Engineer: The target is the YfcL protein of Marinomonas primoryensis: MTITFAERADQLCDRLREMEHHAEEGDQLFYCAYLLGLLGLHSGTEGEGQKVFDNAFTTILQETLEVEGVMESDQENITALWETICKKEIS

The starting binder is an antibody Fv: VH: EVQLVESGGGLIQPGGSLRLSCVVSGFTFGLYMMSWIRQAPGKGLEWVSVIIHGDRAYYADSVKGRFTISRDSSQNTLYLQMNSLRAEDTAVYYCARYFHTFAAWGQGTLVTVSS VL: DIQMTQSPSPLSASVGDRVTITCQASQDISDRLNWYQQKPGKAPKLLIHDATSLQAGVPSRFSGSGSGTDFTFTISSLQPEDIATYYCQQSYNFTITFGGGTKVEIK

Predicted complex (target, then binder):
């Protein structure tokens, strides 16, 4: 059973929306909004496999943060949030 | 290299409408939050609106229901539709890129609401 | 909405003076407070982000401190080119607010 890239993107967005709804700090709201936007831009990509999607998106995220000149502290926090919603599991 | 250029300001009567535009370059438009900030003559800065990813928008209470922020990423353009204009809306309107800070601003466009 | 109270306003000082401007938030905003300089006819310029971090290219005589509700902006030795209005701005949530501004003049 293989999740499509579109299904994985939707799953990750749902996790982000839940975290956004329960956010106690303004920073988490900003970081959720950033990742939701970036996932939305790349959700139309064809392909299958959770690990394949997550690895490809991790590369996109890192490149985007560098090219756009996002402040180092924000880069660290956005990356940590991305890792949290991925629930990095070996299965 | 980051550039923001506002246009569409002018003289309008109370109750009228204007649409402001902000053409941007030098960054990935769809990823950043974009905002309008205004400054009445001789007064301080007042935040007006922000648009974030998914085209969700937030507004200052003073403009809620009258102003609409939007964008067209294919044209790298941010908009502010201003309806039911009042004299107190007279200001220089700045567009700015927003991510916790307003590090990049346009030079502003003047809107004058007077009968 | 988070209210930002800025003082003093206005402020007169001599060249070489240490200038201090304060900003008080109506609630805890952590370190999510920025400082801007605005000269007449110009767009504001970001000087300090996240309470204490100096923006690249900004002279070291500018500094910021504080967290929570009380924040301070300091010019260690006022220069003639520092005549401007200074604003604080909270970035804690999406309903963004600015302080009322502090106009710094040479006496």
């Amino acid at each position: 059973m293989t999740i499509t890239f579109a299904e994985r993107a939707d799953q990750l967005c749902d996790r982000l929306r839940e975290m956004e709804h329960h956010a106690e700090e303004g920073d988490q709201l900003f970081y959720c909004a950033y990742l939701l936007g970036l996932l939305g831009l790349h959700s139309g990509t064809e392909g299958e496999g959770q690990k394949v999607f997550d690895n490809a998106f991790t590369t996109i995220l890192q490149e985007t943060l560098e090219v756009e000149g996002v402040m180092e502290s924000d880069q660290e926090n956005i990356t940590a949030l991305w890792e949290t919603i991925c629930k990095k599991e070996i299965s | 290299e980051v550039q923001l250029v506002e246009s569409g300001g002018g003289l309008i009567q109370p109750g009228g409408s204007l649409r402001l535009s902000c053409v941007v370059s030098g960054f990935t438009f769809g990823l950043y939050m974009m905002s309008w900030i205004r400054q009445a003559p001789g007064k301080g800065l007042e935040w007006v609106s922000v648009i974030i990813h998914g085209d969700r928008a937030y507004y200052a209470d003073s403009v809620k229901g009258r102003f609409t922020i939007s964008r067209d990423s294919s044209q790298n353009t941010l908009y502010l539709q201003m309806n039911s204009l009042r004299a107190e809306d007279t200001a220089v309107y700045y567009c700015a890129r927003y991510f916790h800070t307003f590090a990049a601003w346009g030079q502003g466009t003047l809107v004058t609401v007077s009968s | 909405d988070i209210q930002m109270t800025q003082s003093p306003s206005p402020l007169s000082a001599s060249v070489g003076d240490r200038v201090t401007i304060t900003c008080q938030a109506s609630q805890d905003i952590s370190d999510r407070l920025n400082w801007y300089q605005q000269k007449p006819g110009k767009a504001p310029k970001l000087l300090i982000h996240d309470a204490t971090s100096l923006q690249a290219g900004v002279p070291s005589r500018f500094s910021g401190s504080g967290s929570g509700t009380d924040f301070t902006f300091t010019i260690s030795s006022l220069q003639p080119e520092d005549i401007a209005t200074y604003y604080c701005q909270q970035s804690y949530n999406f309903t963004i607010t600015f302080g009322g501004g502090t106009k710094v003049e040479i006496k």

Where do they meet?

Analyst: On a mostly helical surface, where the target's Phe30, Tyr31 and Tyr34 lie among its acidic Glu20, Asp27, Glu68 and Asp74. The three heavy-chain CDR loops supply most of the contacts. Numbering is sequential along each chain. All structures and binding outcomes here are computational estimates, and none has been measured.

Engineer: Heavy-chain Thr28 in CDR-H1 hydrogen-bonds to target Glu68, while heavy-chain Ile52 in CDR-H2 has no steady contact. What do Thr28 to Ser and Ile52 to Pro do to binding?

Analyst: They impair predicted binding and are dropped. No reliable pose emerges, so contacts cannot explain it, though proline may distort its loop.

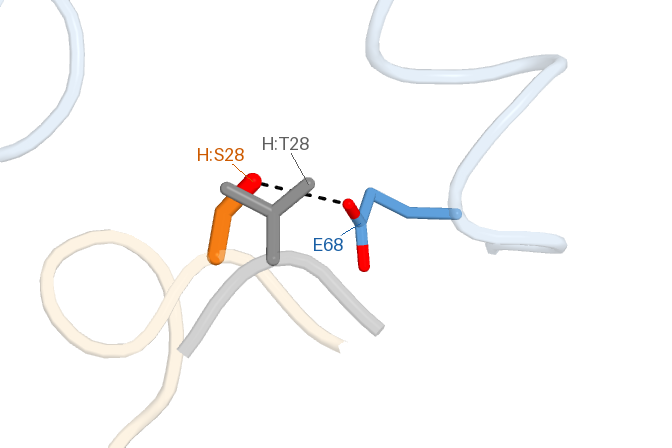
Heavy-chain Thr28 to Ser beside target Glu68, with the old side chain gray, the new one orange and the target blue. Dashes in these pictures mark polar contacts in a single prediction; the text follows the consensus of the predictions, so the two can differ.

Engineer: In CDR-H3, heavy-chain Tyr98 touches target Phe30, and heavy-chain His100 touches target Asp27 and Phe30. Does a variant with Tyr98 to Leu and His100 to Tyr bind more tightly?

Analyst: Yes, it is predicted to, and both are kept. Leu98 has no steady contact, but Tyr100 rests against target Phe30 and Asp74 and hydrogen-bonds to the latter. Reaching that acid may help, although neither replacement is isolated.

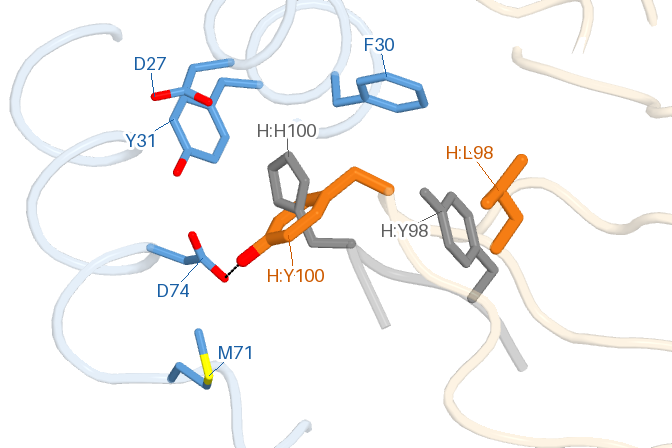
Heavy-chain His100 to Tyr and Tyr98 to Leu near target Asp27, Phe30 and Asp74.

Engineer: With heavy-chain Tyr100 bonded to that acid, light-chain Tyr92 in CDR-L3 touches target Glu25. Would Tyr100 to Glu and Tyr92 to Trp make the complex more or less stable?

Analyst: Less stable, as modelled, so neither stays. Trp92 touches target Glu25 and Gly26. Glu100 keeps target Phe30 and hydrogen-bonds to target Tyr31, but its negative charge sits near target Asp74, which probably repels it.

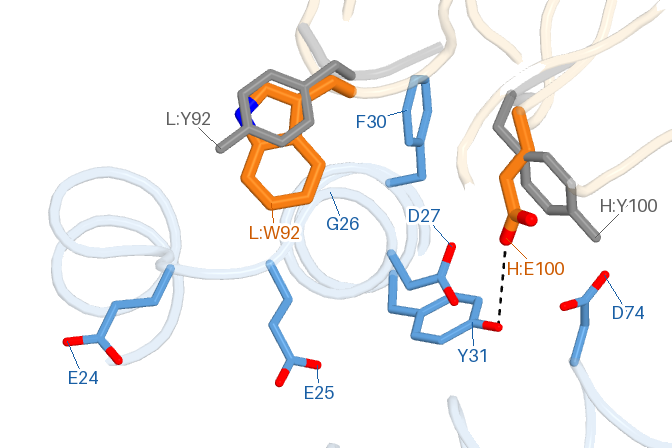
Light-chain Tyr92 to Trp and heavy-chain Tyr100 to Glu near target Glu25, Tyr31 and Asp74.

Engineer: Heavy-chain Gly30 grazes target Leu41, and light-chain Asn93 grazes target Leu29 and Phe30. Would you expect Gly30 to Gln and Asn93 to Tyr, with heavy-chain Tyr100 to Arg, to loosen the hold?

Analyst: No, the predicted hold tightens, and all three carry forward. Arg100 forms salt bridges with target Asp27 and Asp74 and lies against target Phe30 and Tyr31. Gln30 meets target Leu41, while Tyr93 has no steady partner. Arginine's long, positively charged side chain plausibly suits rings flanked by acids, though the credit may be shared.

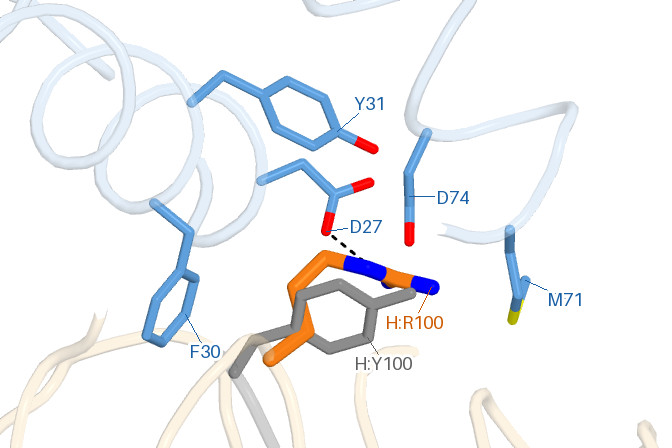
Heavy-chain Tyr100 to Arg among target Asp27, Phe30, Tyr31 and Asp74.

Engineer: In CDR-H2, heavy-chain His53 hydrogen-bonds to target Glu20 and touches target Ala33 and Leu36. Heavy-chain Arg56 forms a salt bridge with the same glutamate. How do His53 to Asp and Arg56 to Tyr change affinity?

Analyst: They probably raise it, by the predictions, and both stay. The contacts do not explain why: Asp53 still touches target Ala33 and Leu36 but brings like charge near target Glu20, and Tyr56 has no steady contact. Elsewhere, heavy-chain Met33 gains target Leu29.

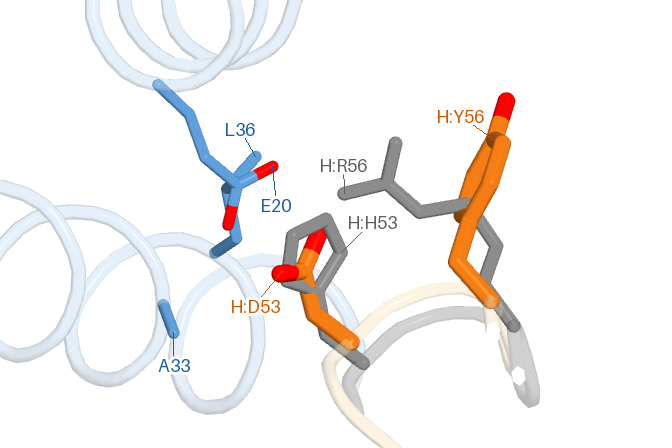
Heavy-chain His53 to Asp and Arg56 to Tyr near target Glu20, Ala33 and Leu36.

Engineer: Heavy-chain Tyr32 touches target Tyr34 and hydrogen-bonds to target Glu68, while heavy-chain Arg100 bridges target Asp27 and Asp74. Do Tyr32 to Phe and Arg100 to Leu sacrifice binding strength?

Analyst: Yes, predicted strength falls sharply, and both are discarded. Phe32 touches target Glu68 without the hydrogen bond, and Leu100 touches target Asp27 and Phe30 without salt bridges. Nonpolar contact seems a poor substitute for those bonds, though the two losses cannot be separated.

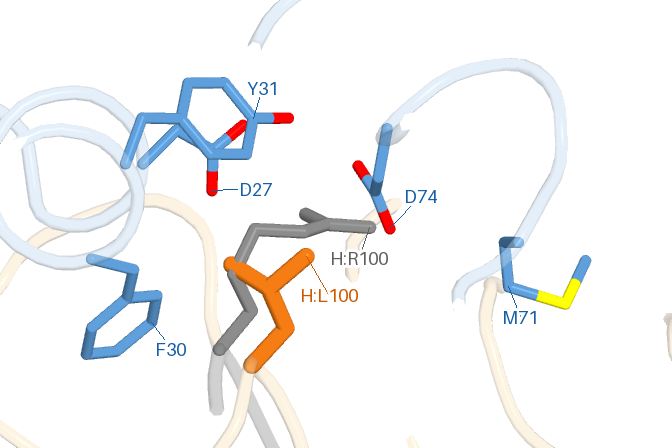
Heavy-chain Arg100 to Leu near target Asp27, Phe30 and Asp74.

Engineer: Heavy-chain Leu98 now touches target Phe30. In CDR-L1, light-chain Asp31 has no steady contact, and light-chain Arg32 forms a salt bridge with target Asp27. Explain what Leu98 to Tyr, Asp31 to Asn and Arg32 to Phe do together.

Analyst: They weaken computed binding and are not kept. Tyr98 retains target Phe30, Asn31 finds no partner, and Phe32 lies against target Glu25 and Asp27. The lost salt bridge may contribute in this setting, as may heavy-chain Met33 leaving target Leu29.

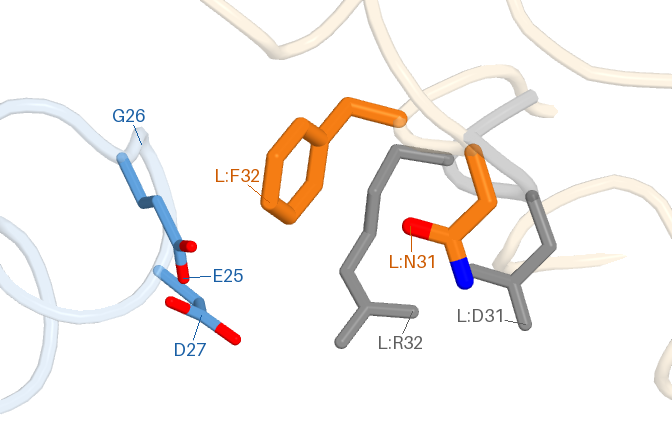
Light-chain Arg32 to Phe and Asp31 to Asn near target Glu25, Gly26 and Asp27.

Engineer: Heavy-chain Leu31 nestles against target Tyr34, Gly37, Leu38 and Glu68, and heavy-chain Leu98 against target Phe30. With Leu31 to Pro and Leu98 to Met, is binding tighter than in the best design so far?

Analyst: No, it is predicted to be far weaker, so neither stays. Met98 keeps target Phe30, but Pro31 only brushes target Glu68. The pose shifts, heavy-chain Thr28 loses its hydrogen bonds to that glutamate, and heavy-chain Gln30 leaves target Leu41. Proline's constrained backbone probably disturbs CDR-H1.

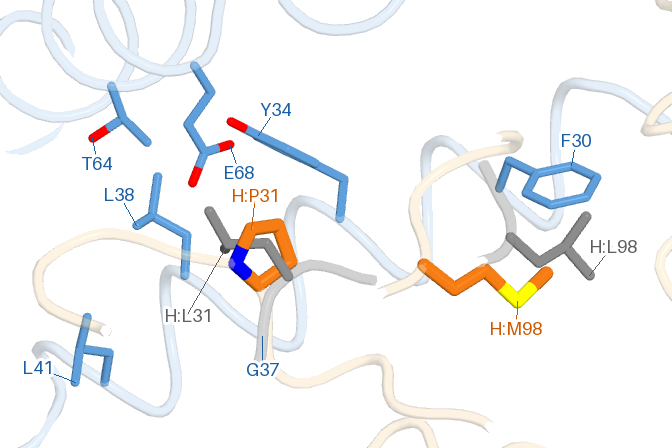
Heavy-chain Leu31 to Pro and Leu98 to Met near target Phe30, Tyr34, Leu38 and Glu68.

Engineer: Light-chain Tyr93 now touches target Glu25, and heavy-chain Leu98 still meets target Phe30. Would Tyr93 to Ser with Leu98 to Tyr give a more or less stable complex?

Analyst: A less stable one is predicted, and the pair is dropped. Tyr98 keeps target Phe30, but Ser93 has no steady contact, perhaps because it is too short. Heavy-chain Tyr32 also loses target Tyr34.

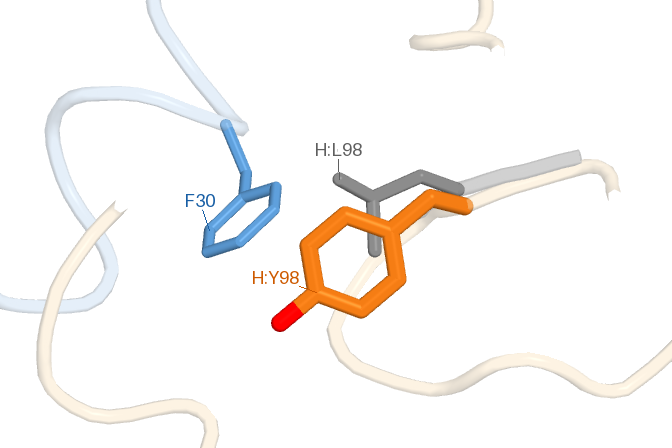
Heavy-chain Leu98 to Tyr beside target Phe30.

Engineer: Take just heavy-chain Leu98 to Tyr, at target Phe30, and light-chain Arg32 to Phe, at the salt bridge with target Asp27. Would you expect a looser hold?

Analyst: Yes, the modelled hold loosens, so the best design so far stands. Both rings touch their predecessors' partners, and light-chain Phe94 gains target Phe30. Here that may not offset losing the salt bridge and heavy-chain Met33's contact with target Leu29.

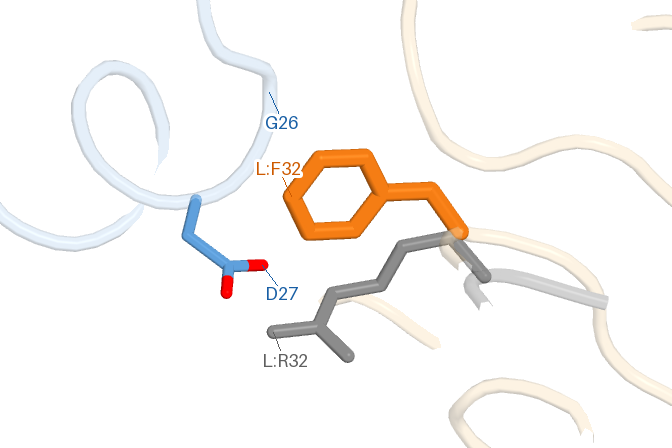
Light-chain Arg32 to Phe beside target Gly26 and Asp27.

Engineer: Heavy-chain Tyr58 has no steady target contact. How does affinity change if Tyr58 to Lys accompanies heavy-chain Leu98 to Tyr and light-chain Arg32 to Phe?

Analyst: Predicted affinity rises, and all three are adopted. Tyr98 touches target Phe30, and Phe32 touches target Gly26 and Asp27. Heavy-chain Ile52 and Tyr56 gain target Leu29 and Glu20, respectively. Only Lys58 distinguishes this from the previous trial, so it makes the difference here despite having no steady contact. It might reposition CDR-H2 or complement the acidic surface from a distance.

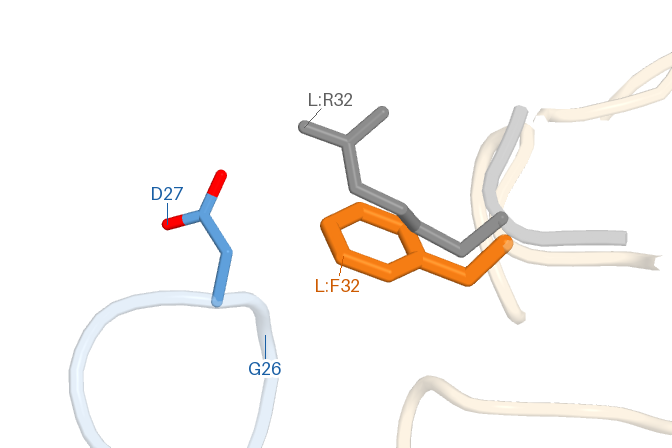
Light-chain Arg32 to Phe in this variant, beside target Gly26 and Asp27.

Engineer: Heavy-chain Tyr56 now touches target Glu20. Light-chain Tyr92 and Tyr93 touch target Glu25, and Tyr92 also lies against target Gly26, sharing a backbone hydrogen bond. Do Tyr56 to Asp, Tyr92 to Trp and Tyr93 to Asn cost binding strength?

Analyst: Yes, the predicted loss is large, and none stays. Trp92 keeps target Glu25 and the backbone bond, but Asp56 and Asn93 lack steady contacts. Heavy-chain Met33 and Ile52 both leave target Leu29. Reduced packing across both chains is a likely cause.

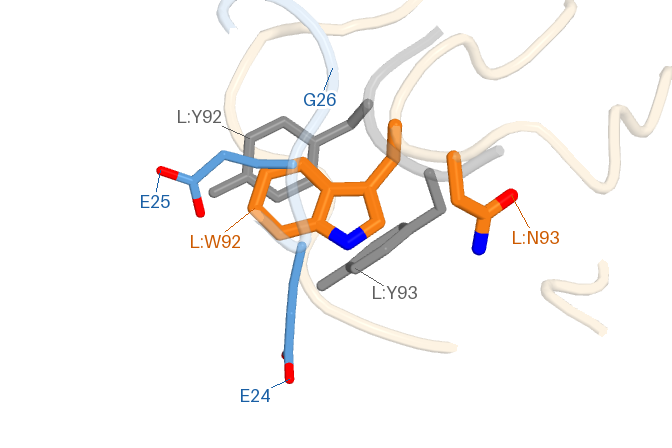
Light-chain Tyr92 to Trp and Tyr93 to Asn near target Glu24, Glu25 and Gly26.

Engineer: Heavy-chain Phe27 only skims target Glu68, while heavy-chain Arg100 touches target Phe30 and bridges target Asp27 and Asp74. What do Phe27 to Tyr and Arg100 to Leu do?

Analyst: They greatly impair predicted binding and are rejected. There is no dependable pose to read. Both variants with Leu100 fare very poorly, which suggests the arginine matters, though each includes another replacement.

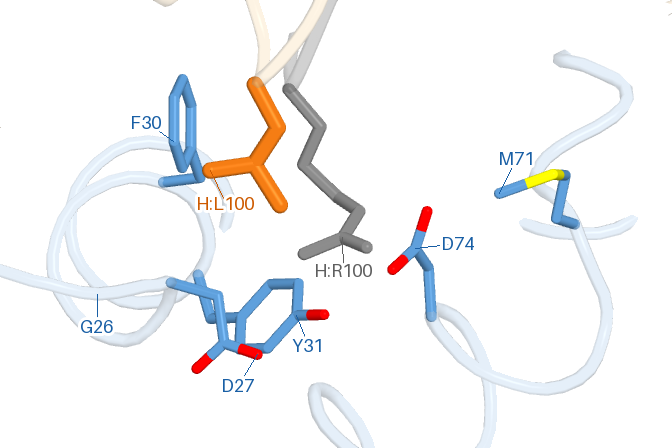
Heavy-chain Arg100 to Leu, laid onto the earlier design's pose, near target Asp27, Phe30 and Asp74.

Engineer: Heavy-chain Tyr56 rests on target Glu20, and light-chain Asp31 has no steady partner. Do Tyr56 to Trp and Asp31 to Asn give tighter binding?

Analyst: Yes, computed binding is tighter, and both are kept. Trp56 spans target Glu20 and Leu29, and heavy-chain Arg100 regains target Tyr31. Asn31 makes no steady contact. The larger ring may help, as may removing a negative charge from a binder facing an acidic site.

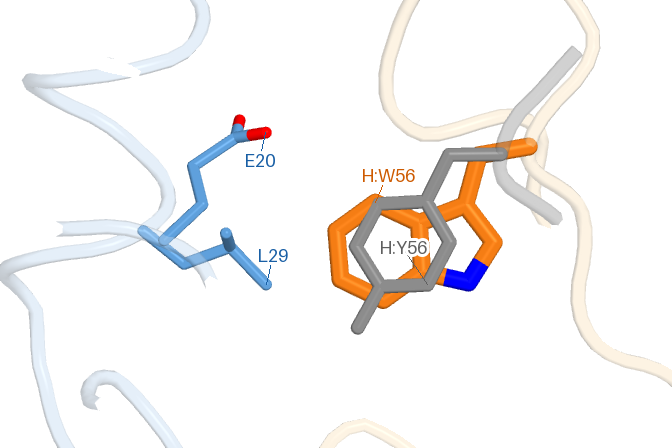
Heavy-chain Tyr56 to Trp beside target Glu20 and Leu29.

Engineer: Light-chain Ser91 brushes target Gly26 and Phe30, and light-chain Phe94 lies against target Leu29 and Phe30. Would Ser91 to Ile and Phe94 to Arg leave the complex more or less stable?

Analyst: Less stable in the prediction, so both are dropped. Ile91 still makes only glancing contact. Arg94 keeps target Leu29 and hydrogen-bonds to the backbone of target Gly26, but loses target Phe30. That nonpolar patch probably suits phenylalanine better.

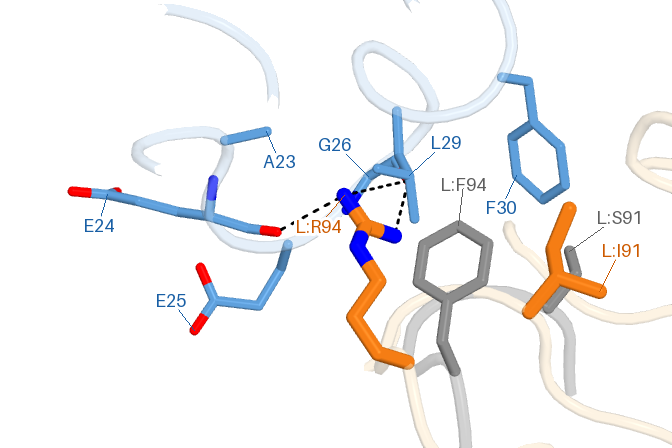
Light-chain Phe94 to Arg and Ser91 to Ile near target Gly26, Leu29 and Phe30.

Engineer: Light-chain Phe94 covers that patch, while heavy-chain Tyr32 touches target Tyr34 and hydrogen-bonds to target Glu68. Would you expect Phe94 to Trp and Tyr32 to Lys to loosen the hold?

Analyst: Yes, the predicted hold is far looser, and neither is kept. Without a trustworthy pose, the cause is uncertain. Lysine may fail to replace the ring's packing, or tryptophan may be too bulky.

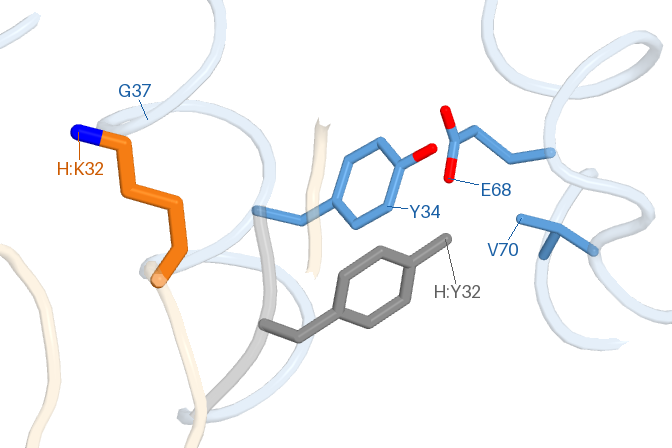
Heavy-chain Tyr32 to Lys, laid onto the earlier design's pose, near target Tyr34 and Glu68.

Engineer: Which design comes out best overall?

Analyst: This one, predicted to bind far better than the start, with a confidently modelled interface: VH: EVQLVESGGGLIQPGGSLRLSCVVSGFTFQLYMMSWIRQAPGKGLEWVSVIIDGDWAKYADSVKGRFTISRDSSQNTLYLQMNSLRAEDTAVYYCARYFRTFAAWGQGTLVTVSS VL: DIQMTQSPSPLSASVGDRVTITCQASQDISNFLNWYQQKPGKAPKLLIHDATSLQAGVPSRFSGSGSGTDFTFTISSLQPEDIATYYCQQSYYFTITFGGGTKVEIK

It carries heavy-chain Gln30, Asp53, Trp56, Lys58 and Arg100, and light-chain Asn31, Phe32 and Tyr93. Heavy-chain position 98 is back to tyrosine.

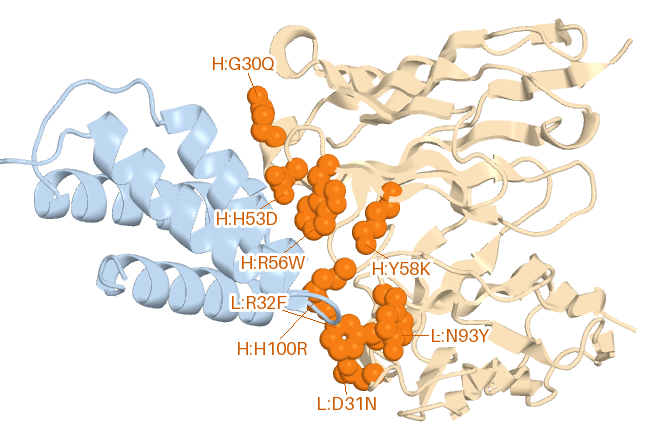
The final complex, with the target pale blue, the binder pale orange and side chains that differ from the start as orange spheres.

Engineer: What does this target want from a binder?

Analyst: The predictions favor arginine at heavy-chain position 100, paired with target Asp74, beside heavy-chain Tyr98 and Phe99 on the target's aromatic patch around Phe30. They favor hydrogen bonds from heavy-chain Thr28 and Tyr32 to target Glu68, with nonpolar heavy-chain Leu31 against target Tyr34 and Leu38.

Around that core, the favored designs use rings: heavy-chain Trp56 and light-chain Phe94 at target Leu29, and light-chain Phe32, Tyr92 and Tyr93 along target Glu25 to Asp27. Light-chain Phe32 comes out ahead only alongside heavy-chain Lys58, so positions without direct contact matter too.

They disfavor glutamate or leucine at heavy-chain position 100, proline at heavy-chain positions 31 and 52, replacing heavy-chain Tyr32 or light-chain Phe94, and small polar residues at light-chain position 93. Since the replacements come in groups, most of these preferences remain inferences.